The target is a DUF4864 domain-containing protein from Alphaproteobacteria: MKISLRPIALALALALAQPAAAGDAEDIQAVIGAQIRAFQADDWAQAFTFASPMIQNMFRTPDGFGRMVRGGYPMVWRPARVEAGALEEGPAGPVQIMYFETADGARYVAAYEMLMVDGAWRINGVHIRKAPDATV
The starting binder is a nanobody, numbered sequentially from its first residue: EVQLQASGGGLVQPGGSLRLSCAASGIPVSRLIMSWYRQAPGKQREVVATIFTDGSTDYQDSVEGRFTISRDMAKNTVYLQMNSLKPEDTAVYFCNAIRVNGGIDQYWGQGTQVTVSS

This is the structural model for those sequences.
Amino acid sequence: MKISLRPIALALALALAQPAAAGDAEDIQAVIGAQIRAFQADDWAQAFTFASPMIQNMFRTPDGFGRMVRGGYPMVWRPARVEAGALEEGPAGPVQIMYFETADGARYVAAYEMLMVDGAWRINGVHIRKAPDATV
Amino acid sequence: EVQLQASGGGLVQPGGSLRLSCAASGIPVSRLIMSWYRQAPGKQREVVATIFTDGSTDYQDSVEGRFTISRDMAKNTVYLQMNSLKPEDTAVYFCNAIRVNGGIDQYWGQGTQVTVSS
């Protein structure tokens, strides 16, 4: 039983994009959950704070961001149910899988691309697709 | 595939006007969030004007009242009417489209140079 403490010494040499840790999953899910609660409250100023600088620059203002969300992402604006799935590693950083269900029972799988900015996790992209029926 | 073709740049004196055009293909402009960006030498690219899918508009403070973004559904084209041009408006201007269809898909046109001589 010689697991020891091997993977250690190299961590300093790489200066790296590190893989997501278990505490990262909790922090990431807290950020996503806070934004979804802000959407449900129509608090666009608060919701905008969780977006990455790139997304903030695209839409300029909380109001512009809100117009995009309501028009393009109604399933995250007004979900009936939200569950977290796996935290995965993507090409540009951690990807948090989220599951949404709307009031009419439609199900969606979302990939949240996450970015660390000044010590805080920010949402840098969301890719959503409709899930197959559960009976499939 | 969405493609964007920008045109209408040029050299103009301060106080003059230009109209930029961005012809879109592959999807109706009514389904796109369309923006004009500009980038001056040594500066970051910045959003100047946006027209959302519902037709509402948003402008950077420095151009509001001088620039007007509009669209023509029949020609599938977005315009930027630039009036009262100033030397600080000198930049390369880019047309941008965002399609929200499961994610944010971004498309860029070629840059068109606007030079306001002082």

The structures described here are computed models, and each outcome is a predicted change in binding; nothing has been measured.

What happens when a CDR2 aromatic becomes a branched aliphatic, and a CDR3 glycine gains a methyl group? The first variant combines F52I and G103A. In the starting design, the binder's F52 packs against G64 and R67 on a helix of the target, while G103 lies close to the target's Y73, V126 and H127 without firm contact.

Result: predicted affinity is far lower, and the model no longer settles on a binding pose it trusts. Isoleucine is greasy but has no aromatic ring to lay against R67, which may matter here. The two replacements came together, so neither can be blamed alone.

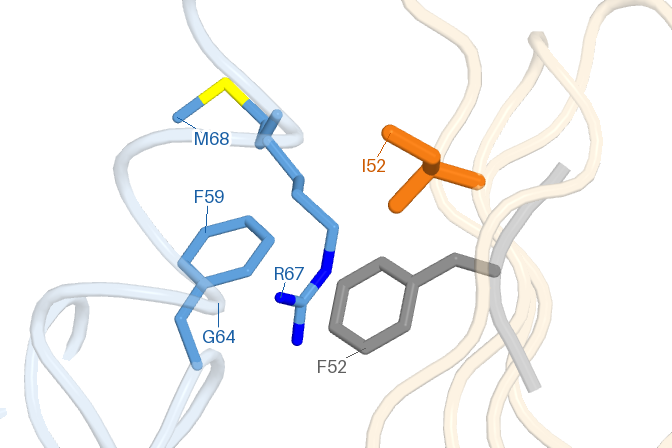
F52I in close-up, with the old side chain in gray, the new one in orange and target residues F59, G64, R67 and M68 in blue. Dashes in these pictures mark polar contacts in a single prediction; only those that persist from model to model count as bonds in the text.

Can the binder do without a charge in CDR2 if a CDR3 side chain is reshaped at the same time? This variant carries D58A and I104L. D58 forms a salt bridge with the target's R60, and I104 packs against F59, M68 and Y73.

Result: the variant underperforms the starting design by a wide margin in silico, again without a reliable pose. Alanine cannot pair with R60's positive charge, a likely part of the problem, though the contribution of I104L is unknown.

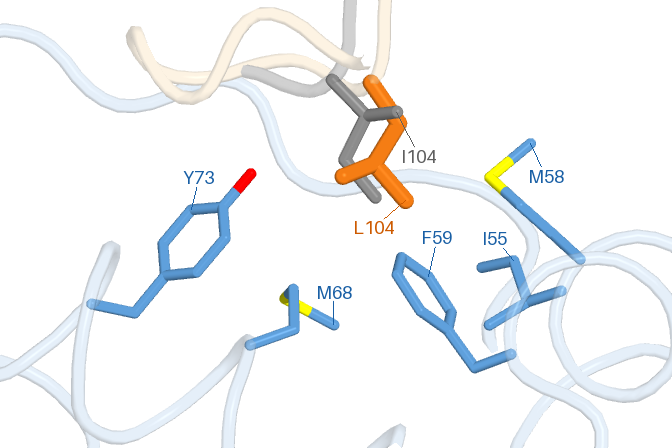
I104L in close-up, beside target residues I55, M58, F59, M68 and Y73.

Does leucine suit position 52, and does proline suit position 102? F52L again acts on the contact with G64 and R67. G102P changes a CDR3 glycine whose backbone hydrogen-bonds to the backbone of I128, on a strand of the target.

Result: this pair is expected to reduce affinity greatly, and no dependable pose emerges. Proline lacks the backbone N–H of other residues and is rigid, so it may disturb the pairing with I128. Leucine, like isoleucine, removes the aromatic ring. The data cannot separate the two effects.

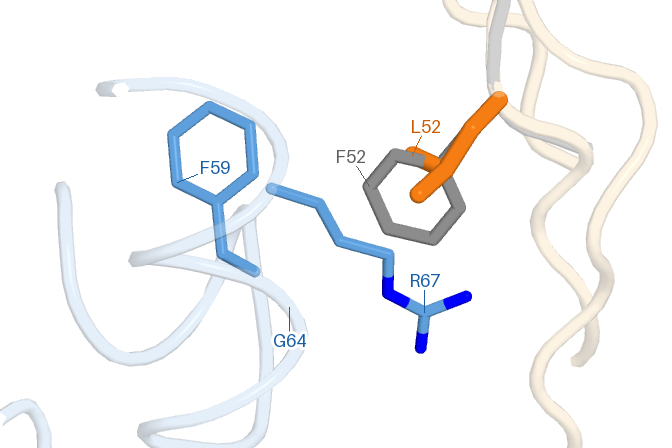
F52L laid onto the earlier design's pose, with target residues F59, G64 and R67.

What if position 52 becomes small and polar while another part of CDR3 is stiffened? The replacements are F52S and V100P. V100 packs against M68, G72 and Y73 of the target, and F52 still covers G64 and R67.

Result: predicted affinity decreases sharply, and the modelled complex loses its confident pose. Serine offers much less surface than phenylalanine, and proline restricts the loop. Either could contribute.

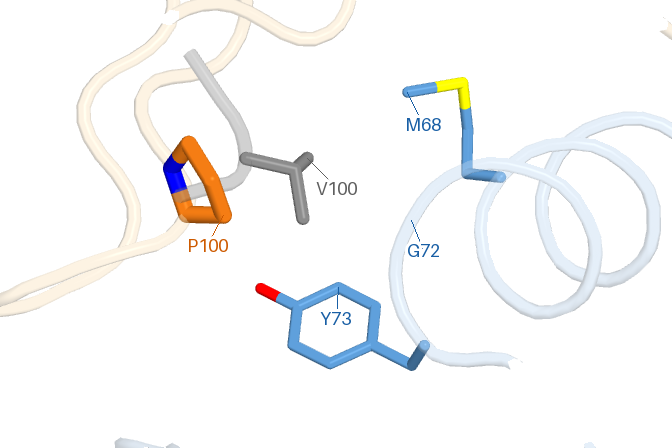
V100P in close-up, with target residues M68, G72 and Y73.

Would an acidic group near the target's histidine make up for a slightly smaller hydrophobic neighbor? Here G103D is paired with I104V. G103 only skirts Y73, V126 and H127, whereas I104 packs against F59, M68 and Y73.

Result: predicted affinity is lower, though the drop is less severe than a large one. D103 does hydrogen-bond to H127, but V104 keeps only its contact with Y73, and the whole pose shifts. The smaller valine probably fills the hydrophobic site less well, and the new polar contact does not compensate.

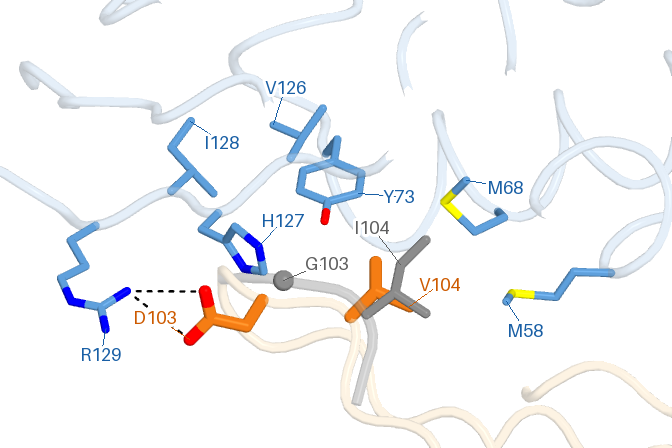
I104V and G103D in close-up, with target residues M58, M68, Y73, V126, H127, I128 and R129.

Can a residue that makes no steady contact with the target still matter? D105K reverses a charge in CDR3, at a position where the aspartate has no lasting partner on the target.

Result: the variant outperforms the starting design in silico, and D105K is carried forward in the current lead. K105 has no steady target contact either, so the contacts do not explain the gain.

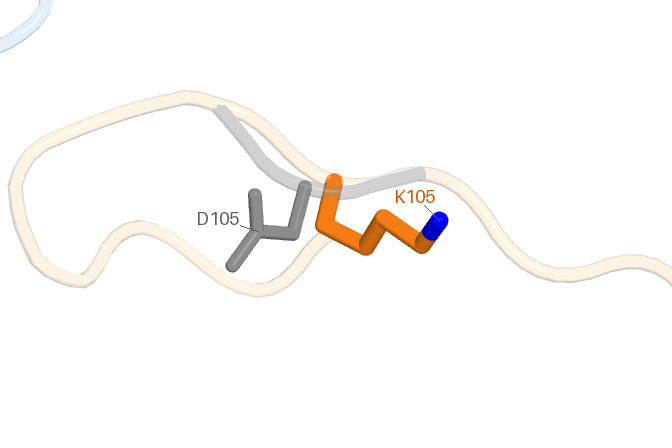
D105K in close-up, where no target residue is near enough to be drawn.

What do two tryptophans bring to the current lead? Y59W changes a CDR2 residue whose backbone hydrogen-bonds to R60 of the target. G102W puts a large side chain where glycine pairs, backbone to backbone, with I128.

Result: predicted affinity is far lower, even though both backbone hydrogen bonds survive. W102 also packs against Y108, I128, R129 and K130, and I104 gains contact with Y73. The added contacts do not explain the loss; the bulk of the new side chains may carry a cost that a contact list does not show.

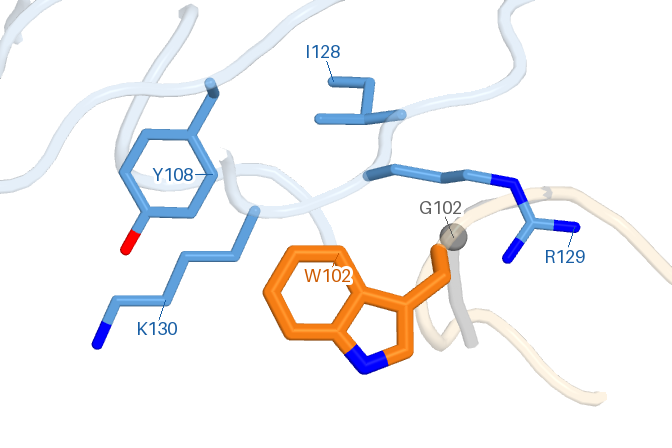
G102W in close-up, with target residues Y108, I128, R129 and K130.

How does the interface take longer or larger side chains at two lightly engaged positions? The replacements are S56Q in CDR2 and Q106W in CDR3. In the current lead S56 packs against R67, and Q106 makes only passing contact with M58 on the target.

Result: the pair is expected to reduce affinity substantially, and the model finds no convincing pose. Both side chains are larger than those they replace, so crowding is a reasonable suspicion, but the two effects are not separated.

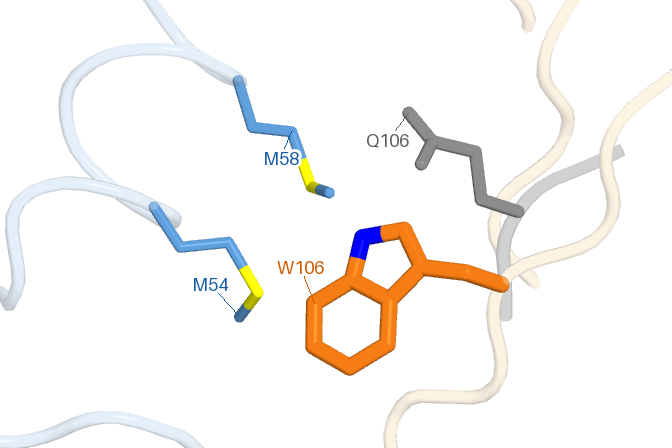
Q106W in close-up, with target residues M54 and M58.

Could position 104 hold a positive charge? This variant joins I104R to D58A. I104 now packs against M58 and F59, and D58 keeps its salt bridge with R60.

Result: it trails the current lead by a wide margin in silico, with no trustworthy pose. Arginine brings charge to a greasy site, while alanine gives up the partner for R60. Both changes look unfavorable on chemical grounds, but their shares remain unknown.

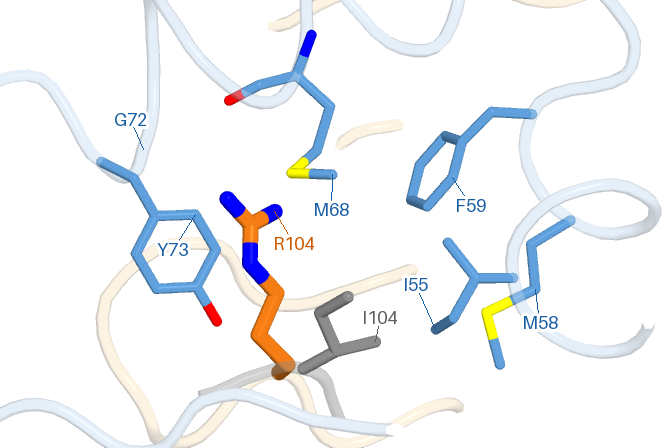
I104R laid onto the earlier design's pose, with target residues I55, M58, F59, M68, G72 and Y73.

What follows from trimming one isoleucine and reshaping another? I33A shortens a CDR1 side chain that packs against M68 of the target. I98L swaps one CDR3 aliphatic for another at a contact with F59.

Result: predicted affinity falls steeply, and the pose is no longer confident. Alanine leaves less hydrophobic surface for M68, whereas leucine is about as greasy as isoleucine. This pair alone cannot show which replacement matters more.

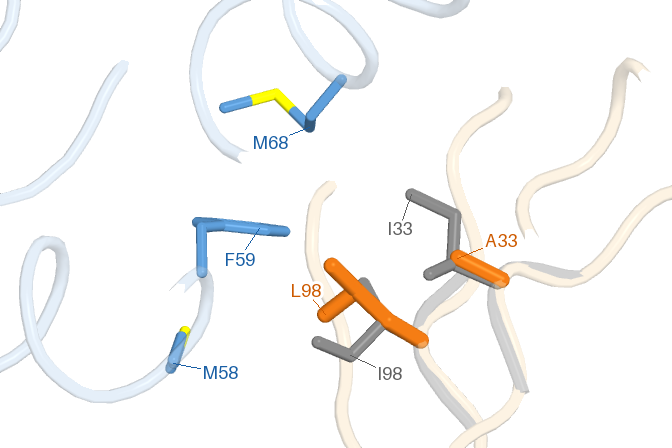
I98L and I33A laid onto the earlier design's pose, with target residues M58, F59 and M68.

And I33A by itself? The rest of the current lead is unchanged, so this variant tests the CDR1 contact with M68 directly.

Result: the single replacement is enough for a large predicted loss of affinity, and again no confident pose appears. The likely reason is the lost hydrophobic surface against M68. I33A could therefore account for the previous result without any harm from I98L.

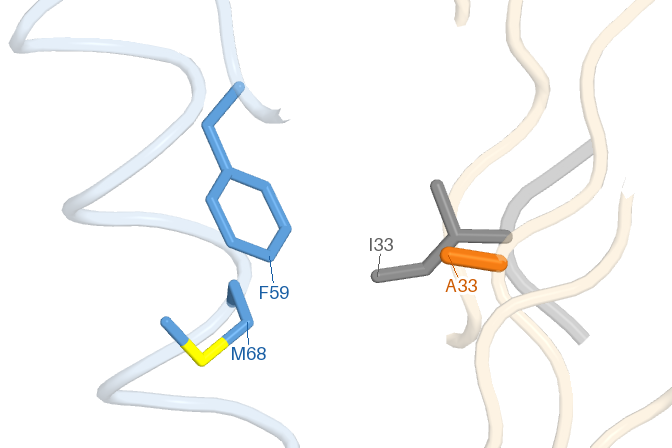
I33A in close-up, with target residues F59 and M68.

Can the two neighboring CDR3 glycines carry small polar side chains? The variant has G102N and G103S. G102 pairs through its backbone with I128, and G103 lies loosely beside Y73, V126 and H127.

Result: predicted affinity is lower, by a moderate step. N102 keeps the backbone hydrogen bond, S103 packs against H127, and I104 gains contacts with M68 and Y73. Nothing in these contacts explains the decline, though glycine's flexibility may be useful in this loop.

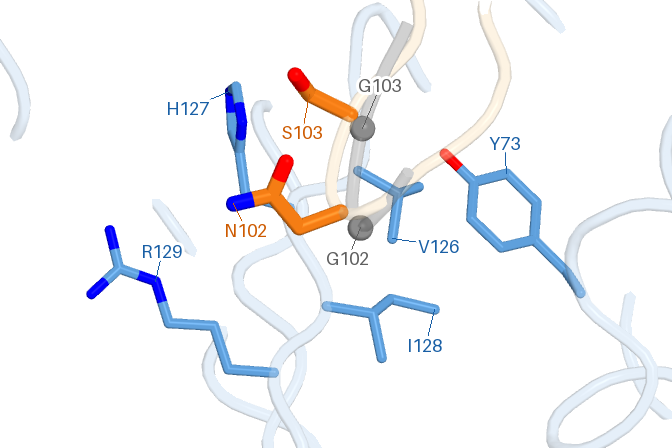
G102N and G103S in close-up, with target residues Y73, V126, H127, I128 and R129.

Is a polar amide acceptable at position 52 when position 102 turns aromatic? F52Q replaces the ring over G64 and R67, and G102F adds one at the glycine paired with I128.

Result: the variant underperforms strongly in silico, without a dependable pose. Glutamine can form hydrogen bonds but lacks phenylalanine's hydrophobic, aromatic surface, a plausible handicap. G102F may also contribute.

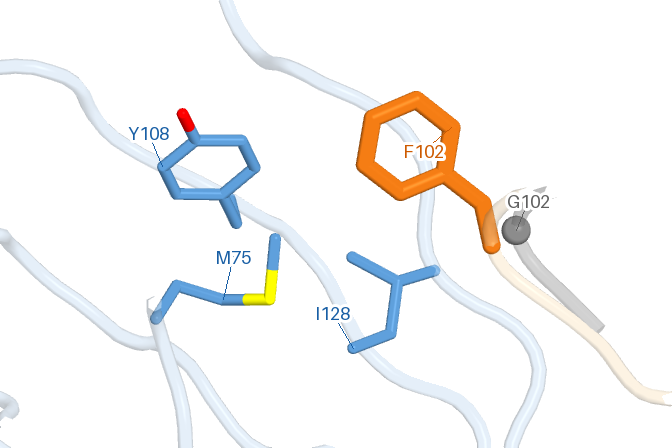
G102F in close-up, with target residues M75, Y108 and I128.

Could an aromatic ring stand in for the charge at position 58? D58Y is tested with G102F, so both the salt bridge to R60 and the glycine beside I128 are affected.

Result: a large decrease in affinity is predicted, with no confident pose. Tyrosine is normally uncharged and cannot replace aspartate's salt bridge with R60. Because G102F is also present, the loss cannot be assigned to D58Y alone.

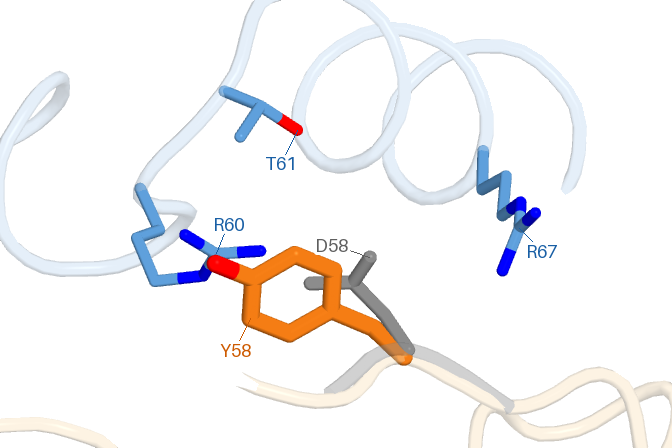
D58Y laid onto the earlier design's pose, with target residues R60, T61 and R67.

Does a larger aromatic improve on phenylalanine? F52W is combined with I98L, at positions where F52 touches G64 and R67 and I98 touches F59.

Result: predicted affinity is far lower, although this time the model retains a pose. W52 reaches F59 as well as G64 and R67, and L98 packs against M58 and F59. Elsewhere, I33 loses M68 and D58 loses its salt bridge with R60. Tryptophan's size may push neighboring contacts out of place, but the pair does not prove it.

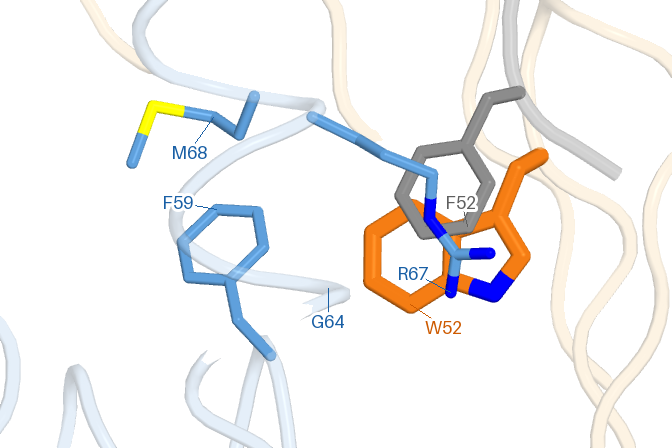
F52W in close-up, with target residues F59, G64, R67 and M68.

How much depends on the charge of D58 itself? D58N stands alone and keeps nearly the same side-chain size while removing the negative charge that pairs with R60.

Result: this one replacement is expected to reduce affinity greatly. N58 makes only glancing contact with the target's T61, D63 and R67, and the salt bridge is gone. Because little but the charge has changed, the charge itself is the likely requirement.

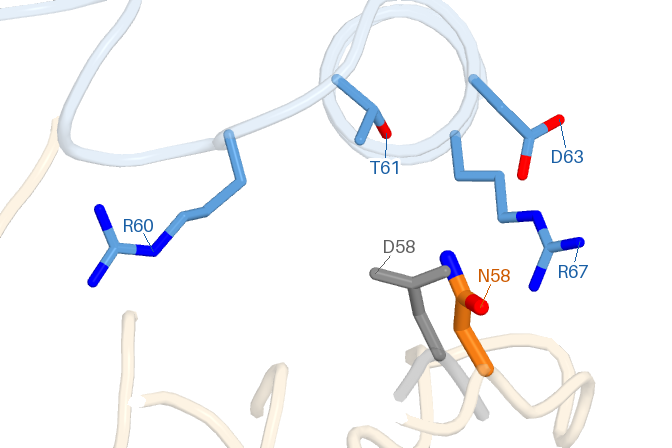
D58N in close-up, with target residues R60, T61, D63 and R67.

What if position 52 keeps its ring and gains a hydroxyl? F52Y arrives with R99Y. F52 packs against G64 and R67, while R99, in CDR3, has no steady contact with the target.

Result: predicted affinity is higher, and both replacements enter the current lead. Y52 still packs against G64 and R67, and Y99 makes no steady contact. The backbone hydrogen bond from Y59 to R60 disappears, so the contacts listed do not account for the gain. Tyrosine does at least preserve the aromatic ring.

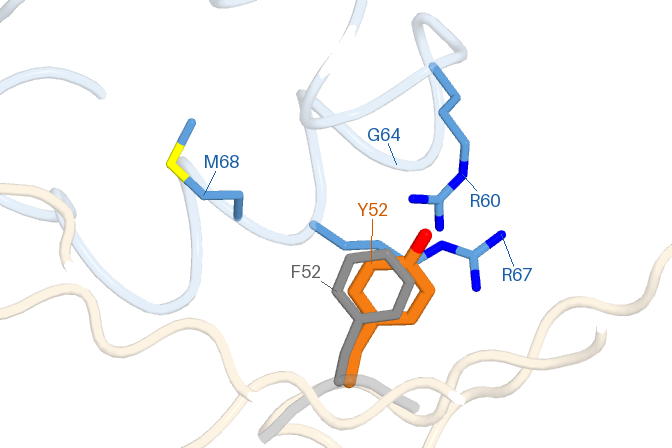
F52Y in close-up, with target residues R60, G64, R67 and M68.

Can CDR2 give up a side chain while CDR3 exchanges one aliphatic for another? S56G removes a serine that hydrogen-bonds to R67, and I98L alters a residue packed against M58 and F59.

Result: the variant outperforms the current lead in silico and replaces it. G56 barely meets R67, but D54 now packs against R67 and forms a salt bridge with it, and the side chain of Y52 hydrogen-bonds to the backbone of F59. L98 keeps both hydrophobic contacts. A charged partner for R67 may be worth more than the serine's hydrogen bond, though the pair does not isolate the cause.

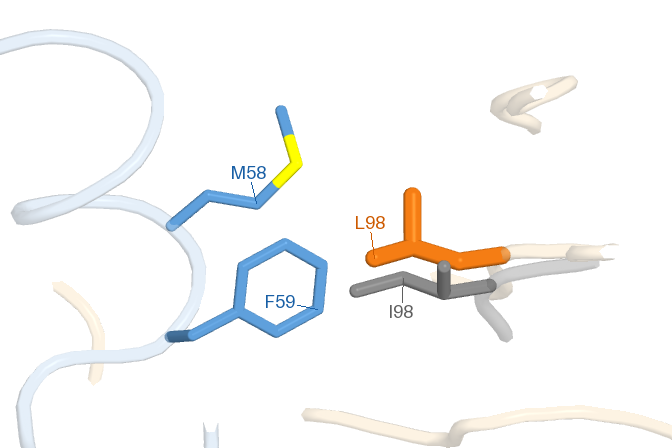
I98L in close-up, with target residues M58 and F59.

This last variant is the overall best, and its predicted affinity is far higher than that of the starting design. It carries F52Y, S56G, I98L, R99Y and D105K: EVQLQASGGGLVQPGGSLRLSCAASGIPVSRLIMSWYRQAPGKQREVVATIYTDGGTDYQDSVEGRFTISRDMAKNTVYLQMNSLKPEDTAVYFCNALYVNGGIKQYWGQGTQVTVSS

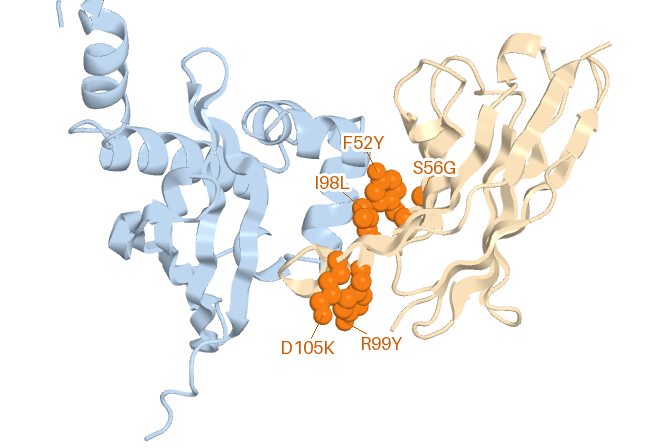
The whole final complex, with the target in pale blue, the binder in pale orange and the side chains that differ from the start as orange spheres.

The predictions favor a binder that meets this target's helical patch with both grease and negative charge. The clearest evidence comes from single replacements: position 58 needs an acidic side chain for R60, and position 33 needs more hydrophobic bulk than alanine to cover M68. In the final model, D54 supplies a second acidic partner, for R67.

Position 52 appears to want an aromatic of moderate size. Tyrosine is in the best design, while isoleucine, leucine, serine, glutamine and tryptophan all appear in weaker variants, each alongside another change. Position 98 accepts leucine against M58 and F59, at least beside S56G. Isoleucine remains the safest choice at 104, since leucine, valine and arginine all coincide with losses, and valine at 100 is best left in place of proline.

Glycines at 102 and 103 are also worth keeping: every variant that changed either one fell behind, even when new contacts formed, though never with a single glycine changed alone. The things to avoid are losing the charge at 58, trimming the side chain at 33, and counting extra contacts as proof of better binding. D105K is the reminder from the other side, a predicted gain with no steady contact to explain it.